Mutating a minibinder against a Volvox protein

The target was the reverse transcriptase zinc-binding domain-containing protein from Volvox.

Target sequence: MCRHMHWMGMPHHDASYIPMSVYTSLLRFRLGAWALEVNRPNGRLREQRWCRVCNNADSVEDEYHVVMECPAYTEMRAGFAELGMGQSSNMLQIMSMQDQLGLARIIHSIRMRRSLSMGRT

Starting binder sequence: NELFAQNLMIALEFFKFMGIPEIKYDEQMKIIKKFQKNGGDENSKEYKELLKLKEKMKKILDKFPS

A model of the two together, with the target as the first chain:
Amino acid sequence: MCRHMHWMGMPHHDASYIPMSVYTSLLRFRLGAWALEVNRPNGRLREQRWCRVCNNADSVEDEYHVVMECPAYTEMRAGFAELGMGQSSNMLQIMSMQDQLGLARIIHSIRMRRSLSMGRT
Amino acid sequence: NELFAQNLMIALEFFKFMGIPEIKYDEQMKIIKKFQKNGGDENSKEYKELLKLKEKMKKILDKFPS
Repeated sequence: MCRHMHWMGMPHHDASYIPMSVYTSLLRFRLGAWALEVNRPNGRLREQRWCRVCNNADSVEDEYHVVMECPAYTEMRAGFAELGMGQSSNMLQIMSMQDQLGLARIIHSIRMRRSLSMGRT
Repeated sequence: NELFAQNLMIALEFFKFMGIPEIKYDEQMKIIKKFQKNGGDENSKEYKELLKLKEKMKKILDKFPS
């Protein structure tokens, strides 16, 4: 089975409508390259790594928190249902969905919301 | 560990599509498949090699526009 079929929908096909940053937002997320608190290198303890977007000291900011929990992203998270993910879907199911471009658009929108909430450029 | 392997496989497809010569698709895919066959053993040499691959991929991605 040819594995390249999902990725062949990448920018070189109609690239003018889909910015590269949409694809790389998801890819960076998958590789742990977002500057989430869990990914900060400074030797911080787990209790110091709470999400500064939602400001809940009991919520470590990791990839699970971003996709499944953080109330800052409730609007974007609702988009998973439009892509066929039921309310009981776990993170593996969501990240493995057939429509990877749709997933990338949602993840990219979360990245943009996070940047605005953090006051970064 | 299923998600870890999936993330790397998808990243490999991206780098192959983009024609990134620093990433050897066939070699790395074999290592990922071996890791999956071992049940995702985090003590294995395959896991250690895949962690190095992940860091290399992150560095290459830093060169792409955000």

Every structure and every effect on binding described here was computed rather than measured.

The first mutant was A11->N + F17->W, both in the binder's first helix, where A11 lay against target L31 and F17 against target H12. Its predicted grip neither tightened nor loosened appreciably, so the starting design remained the baseline. The binder shifted: N11 hydrogen-bonded to target R30 and W17 met target M10 and Y23, while the start of the helix lost contacts. These gains and losses may have cancelled.

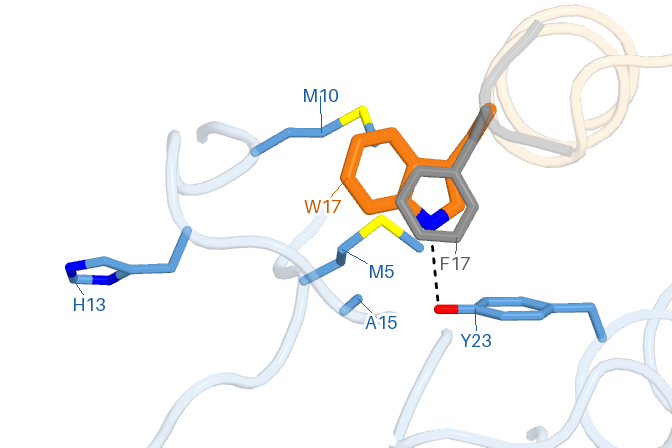
F17->W near target M5, M10, H13, A15 and Y23 (blue), with the old side chain (gray) overlaid on the pose of the new (orange). The close-ups each come from a single predicted structure, whose polar contacts are dashed; some don't hold up in repeat predictions, and the text doesn't count them.

In L61->V + S66->Y, the third-helix leucine had rested on target L27 and R28, while the terminal serine only grazed the target. The pair was predicted to make binding less potent than the baseline's. V61 kept those neighbors and added target L31, and Y66 stayed peripheral. Binder Q6 lost its hydrogen bond to target S96, but the contacts offered no clear explanation.

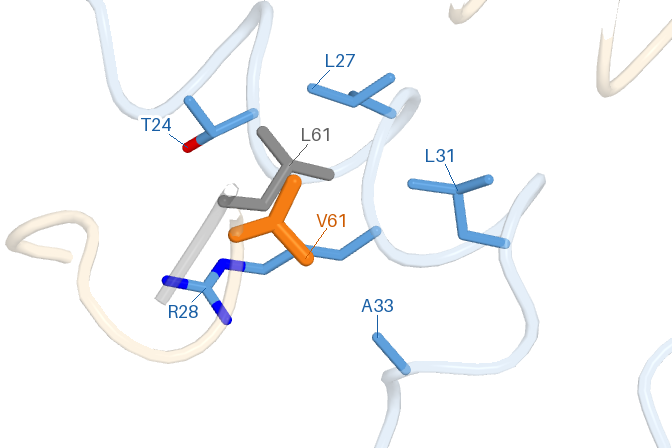
L61->V among target T24, L27, R28, L31 and A33.

K54->E + P65->K replaced a third-helix lysine lying on target L31 and a tail proline whose backbone hydrogen-bonded to target R28. The computed verdict for binding was impairment. Both new residues hardly reached those partners, although binder S66 gained contacts. Glutamate offers leucine less hydrocarbon than lysine does, and losing proline may have loosened the tail.

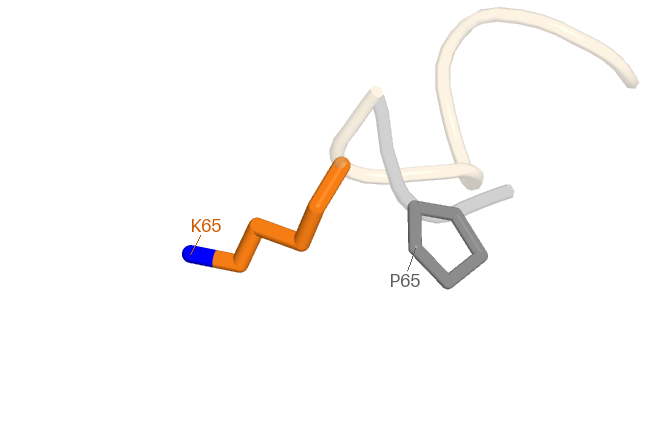
P65->K, with no target residue near enough to be drawn.

A11->D + E13->P altered first-helix residues that touched target L31 and W7, respectively. Bearing these substitutions, the binder was predicted to bind far less strongly. D11 formed a salt bridge with target R30, but the pose moved, binder N7 lost a hydrogen bond to that arginine, and P13 left target W7. Proline may have distorted the helix, and a charge beside target L27 may also have been costly.

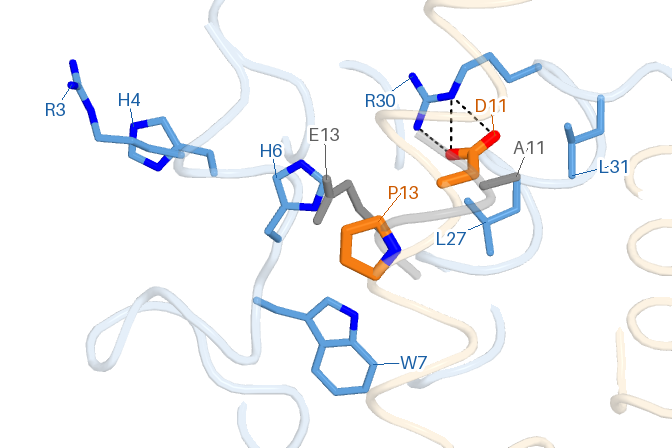
A11->D + E13->P with target residues including W7, L27, R30 and L31.

Q6->E + L61->A changed a glutamine hydrogen-bonded to target S96 and the leucine covering target L27 and R28. The modelled grip loosened. Neither new residue made much contact, and binder N7 lost its bond to the backbone of target R30. Binder F15 and F64 picked up target L27, apparently without making good the losses.

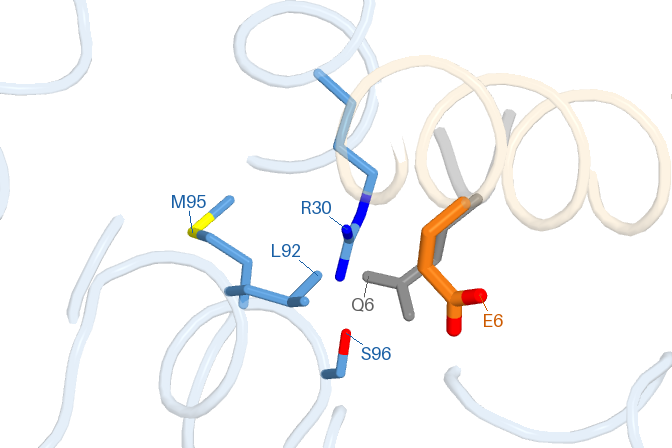
Q6->E near target R30, L92, M95 and S96.

Next came I10->V + K58->L. In the baseline, I10 touched target W7 and R30, and K58 touched target L31 and A33. The mutations rendered the binder less potent at binding in the prediction. V10 retained only target R30 and L58 only target L31, while binder E2 and L3 lost their hold around target L92. The shorter side chains probably covered too little surface.

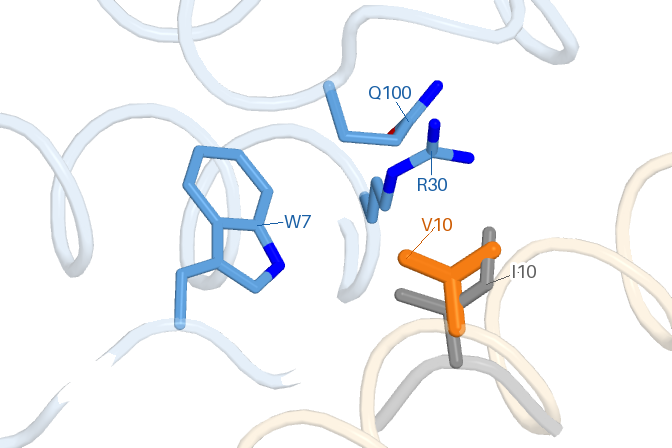
I10->V beside target W7, R30 and Q100.

F14->A + K58->R exchanged a first-helix ring lying on target M20 and L27, along with the same lysine beside target L31 and A33. The prediction was impaired binding. The pose shifted, with A14 near target Y23 and L27, and R58 hydrogen-bonded to the backbone of target L31 and G32. Those bonds plausibly failed to repay the loss of a large hydrophobic ring, though neither mutation was tested alone.

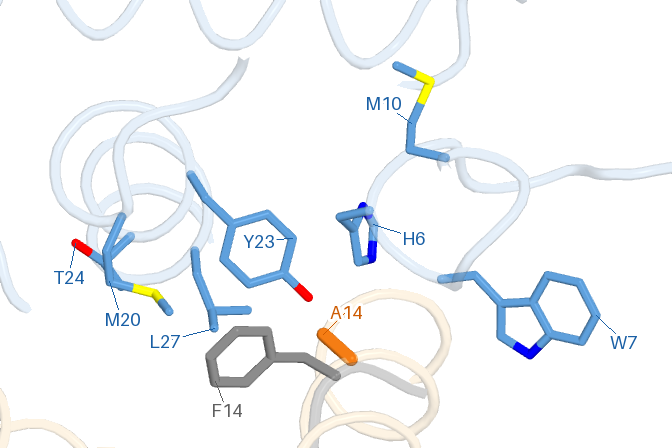
F14->A among target residues including W7, M20, Y23 and L27.

A11->I + P65->Q revisited the alanine on target L31 and the proline bonded to target R28. With these substitutions, the binder was expected to bind far less strongly. I11 reached target L27 as well as L31, and Q65 lay against target R28, but binder L61 lost its backbone bond to that arginine, and E2 and L3 lost contacts. Isoleucine may have crowded the interface, or the tail may have needed proline's rigidity.

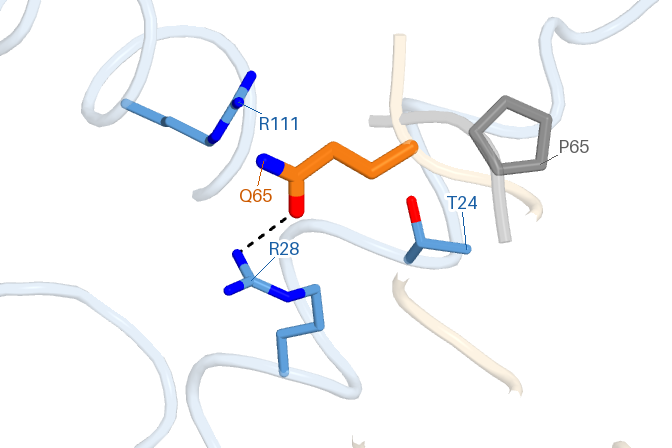
P65->Q near target T24, R28 and R111.

L3->M + L61->Q replaced two leucines, the first on target L92 and M95, the second on target L27 and R28. The predicted grip slackened. M3 added target M91, and Q61 hydrogen-bonded to target R28 but left L27. Binder F14 and M18 also parted from target M20. Taken with the valine and alanine mutants, this suggested that position 61 preferred leucine's combination of reach and hydrophobicity.

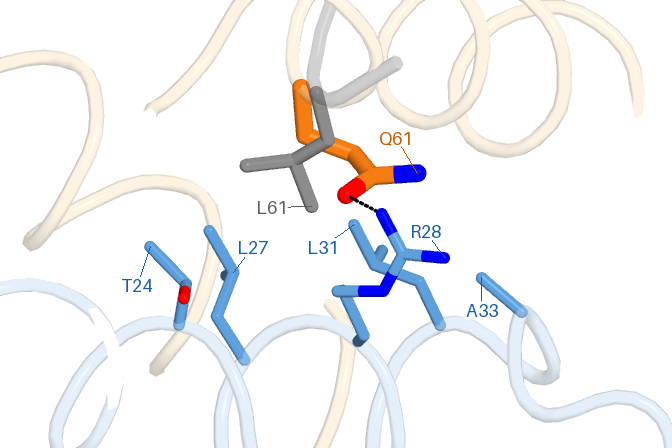
L61->Q among target T24, L27, R28, L31 and A33.

A11->V + K54->R changed two residues that met target L31 from different helices. The pair was predicted to make the binder more potent at binding, and this mutant became the baseline. V11 spanned target L27 and L31, R54 stayed on target L31, and binder F64 and P65 settled onto target M20. Valine may have filled a small hydrophobic space without overfilling it, but its share could not be separated from the arginine's.

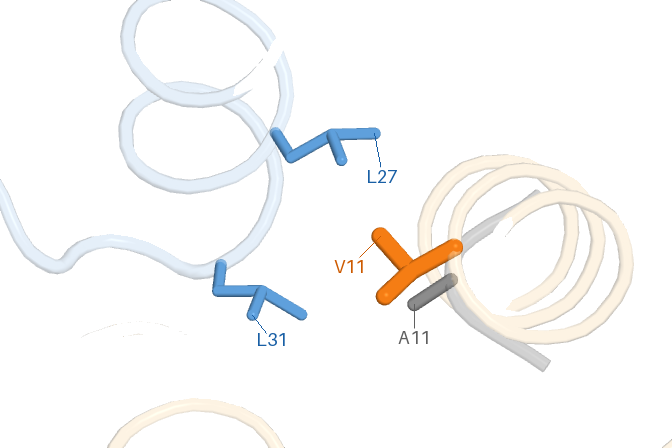
A11->V beside target L27 and L31.

On this baseline, E2->A + F17->E altered a glutamate touching target L92 and a phenylalanine that now had no stable partner. The computed verdict was essentially no change, and neither mutation was kept. A2 left the target and binder Q6 lost its bond to target S96, whereas E17 met target H6 and binder I10 made a backbone hydrogen bond to target W7. The exchange seemed roughly even.

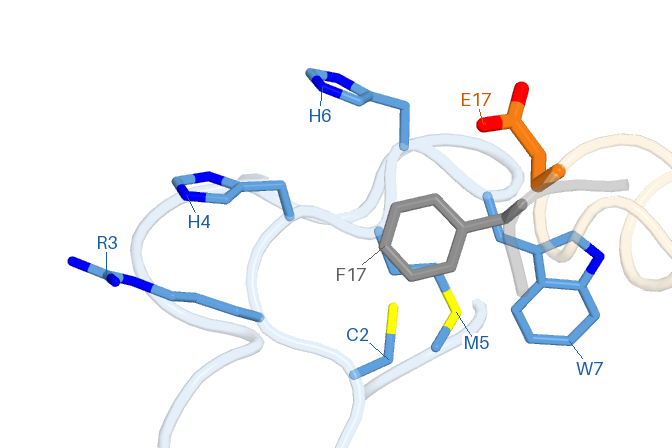
F17->E alongside the target stretch from C2 to W7.

L8->V + M18->E involved first-helix residues that only brushed target L31 and M20, respectively. Carrying both, the binder had about the same predicted binding strength, and the baseline stood. V8 made no lasting contact and E18 still only skimmed target M20, so both positions probably contributed little.

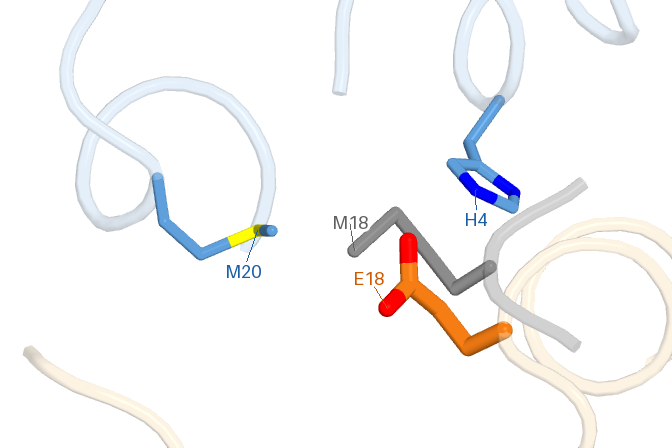
M18->E near target H4 and M20.

F17->Q + S66->Q replaced the unengaged phenylalanine and a serine at the fringe of target S21, T24 and R111. The modelled grip was about as tight as before, leaving the baseline in place. Q17 touched target W7, and Q66 hydrogen-bonded to target R28 and R111, while binder Q6 lost its bond to target S96. Bonds at a chain's end compete with water, which may explain the small return.

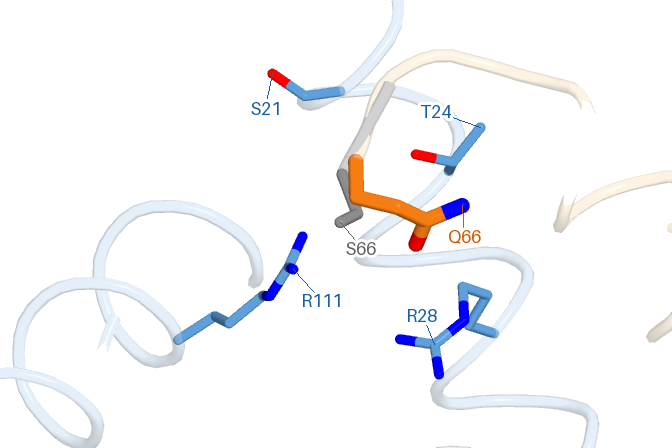
S66->Q with target S21, T24, R28 and R111.

V11->M + F64->H changed the valine on target L27 and L31 and the tail phenylalanine on target M20 and T24. Together they were predicted to leave the binder far less potent at binding than the baseline. No reliable arrangement of the complex emerged, so new contacts could not be read. Methionine may have been too long for its site, or histidine too polar beside target M20.

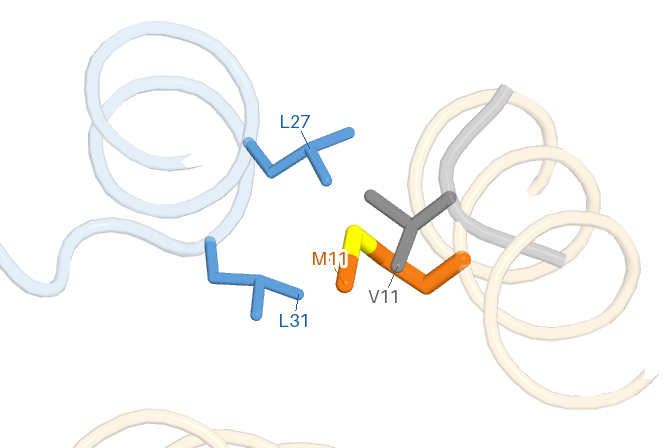
V11->M with target L27 and L31.

Q6->I + I10->Y altered residues one helical turn apart: Q6 hydrogen-bonded to target S96, and I10 lay on target W7 and R30. The predicted verdict was improvement, and both mutations joined the baseline. I6 rested on target L92, and Y10 stretched across target R30, S96 and Q100. Binder V11 gained target R30 and F17 gained target M5 and H6, although N7 lost its bond to the target backbone. Broader packing likely outweighed the lost hydrogen bonds, with the credit belonging to the pair.

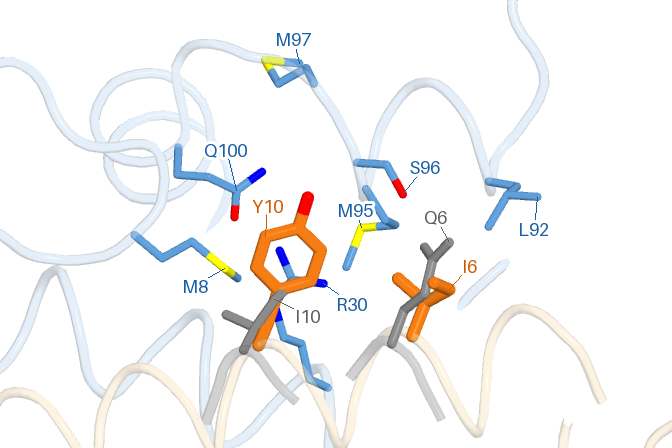
Q6->I + I10->Y among target residues including R30, L92, S96 and Q100.

L8->Y + P65->N replaced a leucine at the edge of target L31 and the proline, which now lay on target M20 and made a backbone hydrogen bond to target T24. So substituted, the binder was predicted to bind less strongly. Y8 engaged target L31, and N65 bonded to target T24 but gave up M20, while binder F17 lost target H6 and W7. As with lysine and glutamine at position 65, a more flexible tail was a possible cause.

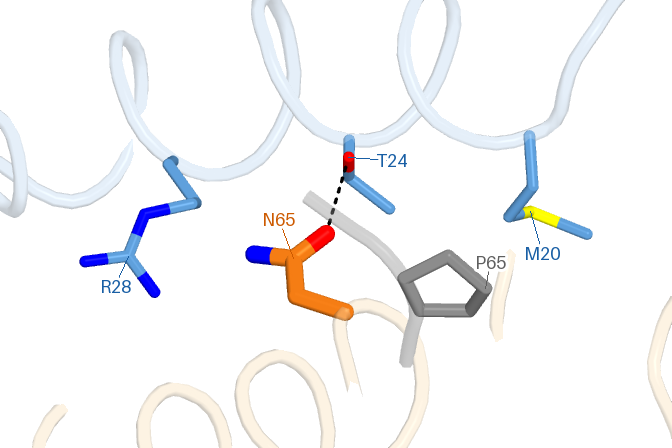
P65->N beside target M20, T24 and R28.

The best design overall therefore carried Q6->I + I10->Y + A11->V + K54->R. It was predicted to bind far better than the starting design, with a confidently modelled interface.

Final binder sequence: NELFAINLMYVLEFFKFMGIPEIKYDEQMKIIKKFQKNGGDENSKEYKELLKLREKMKKILDKFPS

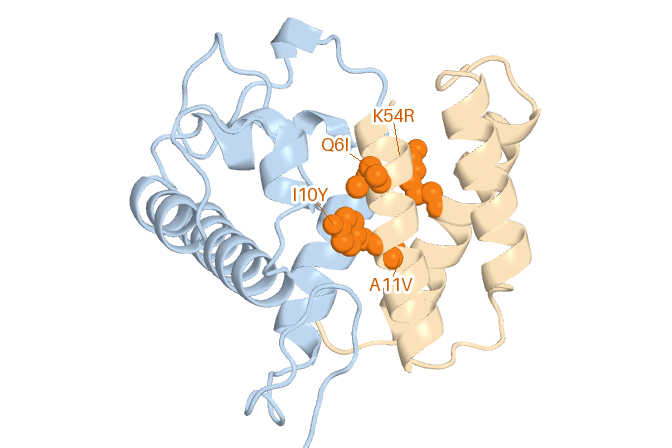
The whole final complex, with the target pale blue, the binder pale orange and the side chains that differ from the start as orange spheres.

The predictions favored a binder that covered target L27 and L31 with closely fitted hydrocarbon: valine at binder position 11 and leucine at 61, supported by the long side chains of R54, M57 and K58. Along the first helix, they favored hydrophobic L3 and I6 against target L92, a hydrogen bond from N7 to target R30, and aromatic rings at 10 and 14, with Y10 on target R30, S96 and Q100, and F14 on target W7, Y23 and L27. Toward the other end, acidic D62 paired with target R28, while nonpolar F64 and P65 held the tail against target M20 and T24.

The predictions disfavored mutants that replaced binder K58, L61 or P65, stripped the ring from F14, or put proline at 13. Mutants with aspartate, isoleucine or methionine at 11 fared especially poorly. Because mutations always came in pairs, each of these warnings remained an inference. Binder positions 2, 17 and 18 appeared tolerant, and extra polar contacts were not enough to ensure better predicted binding.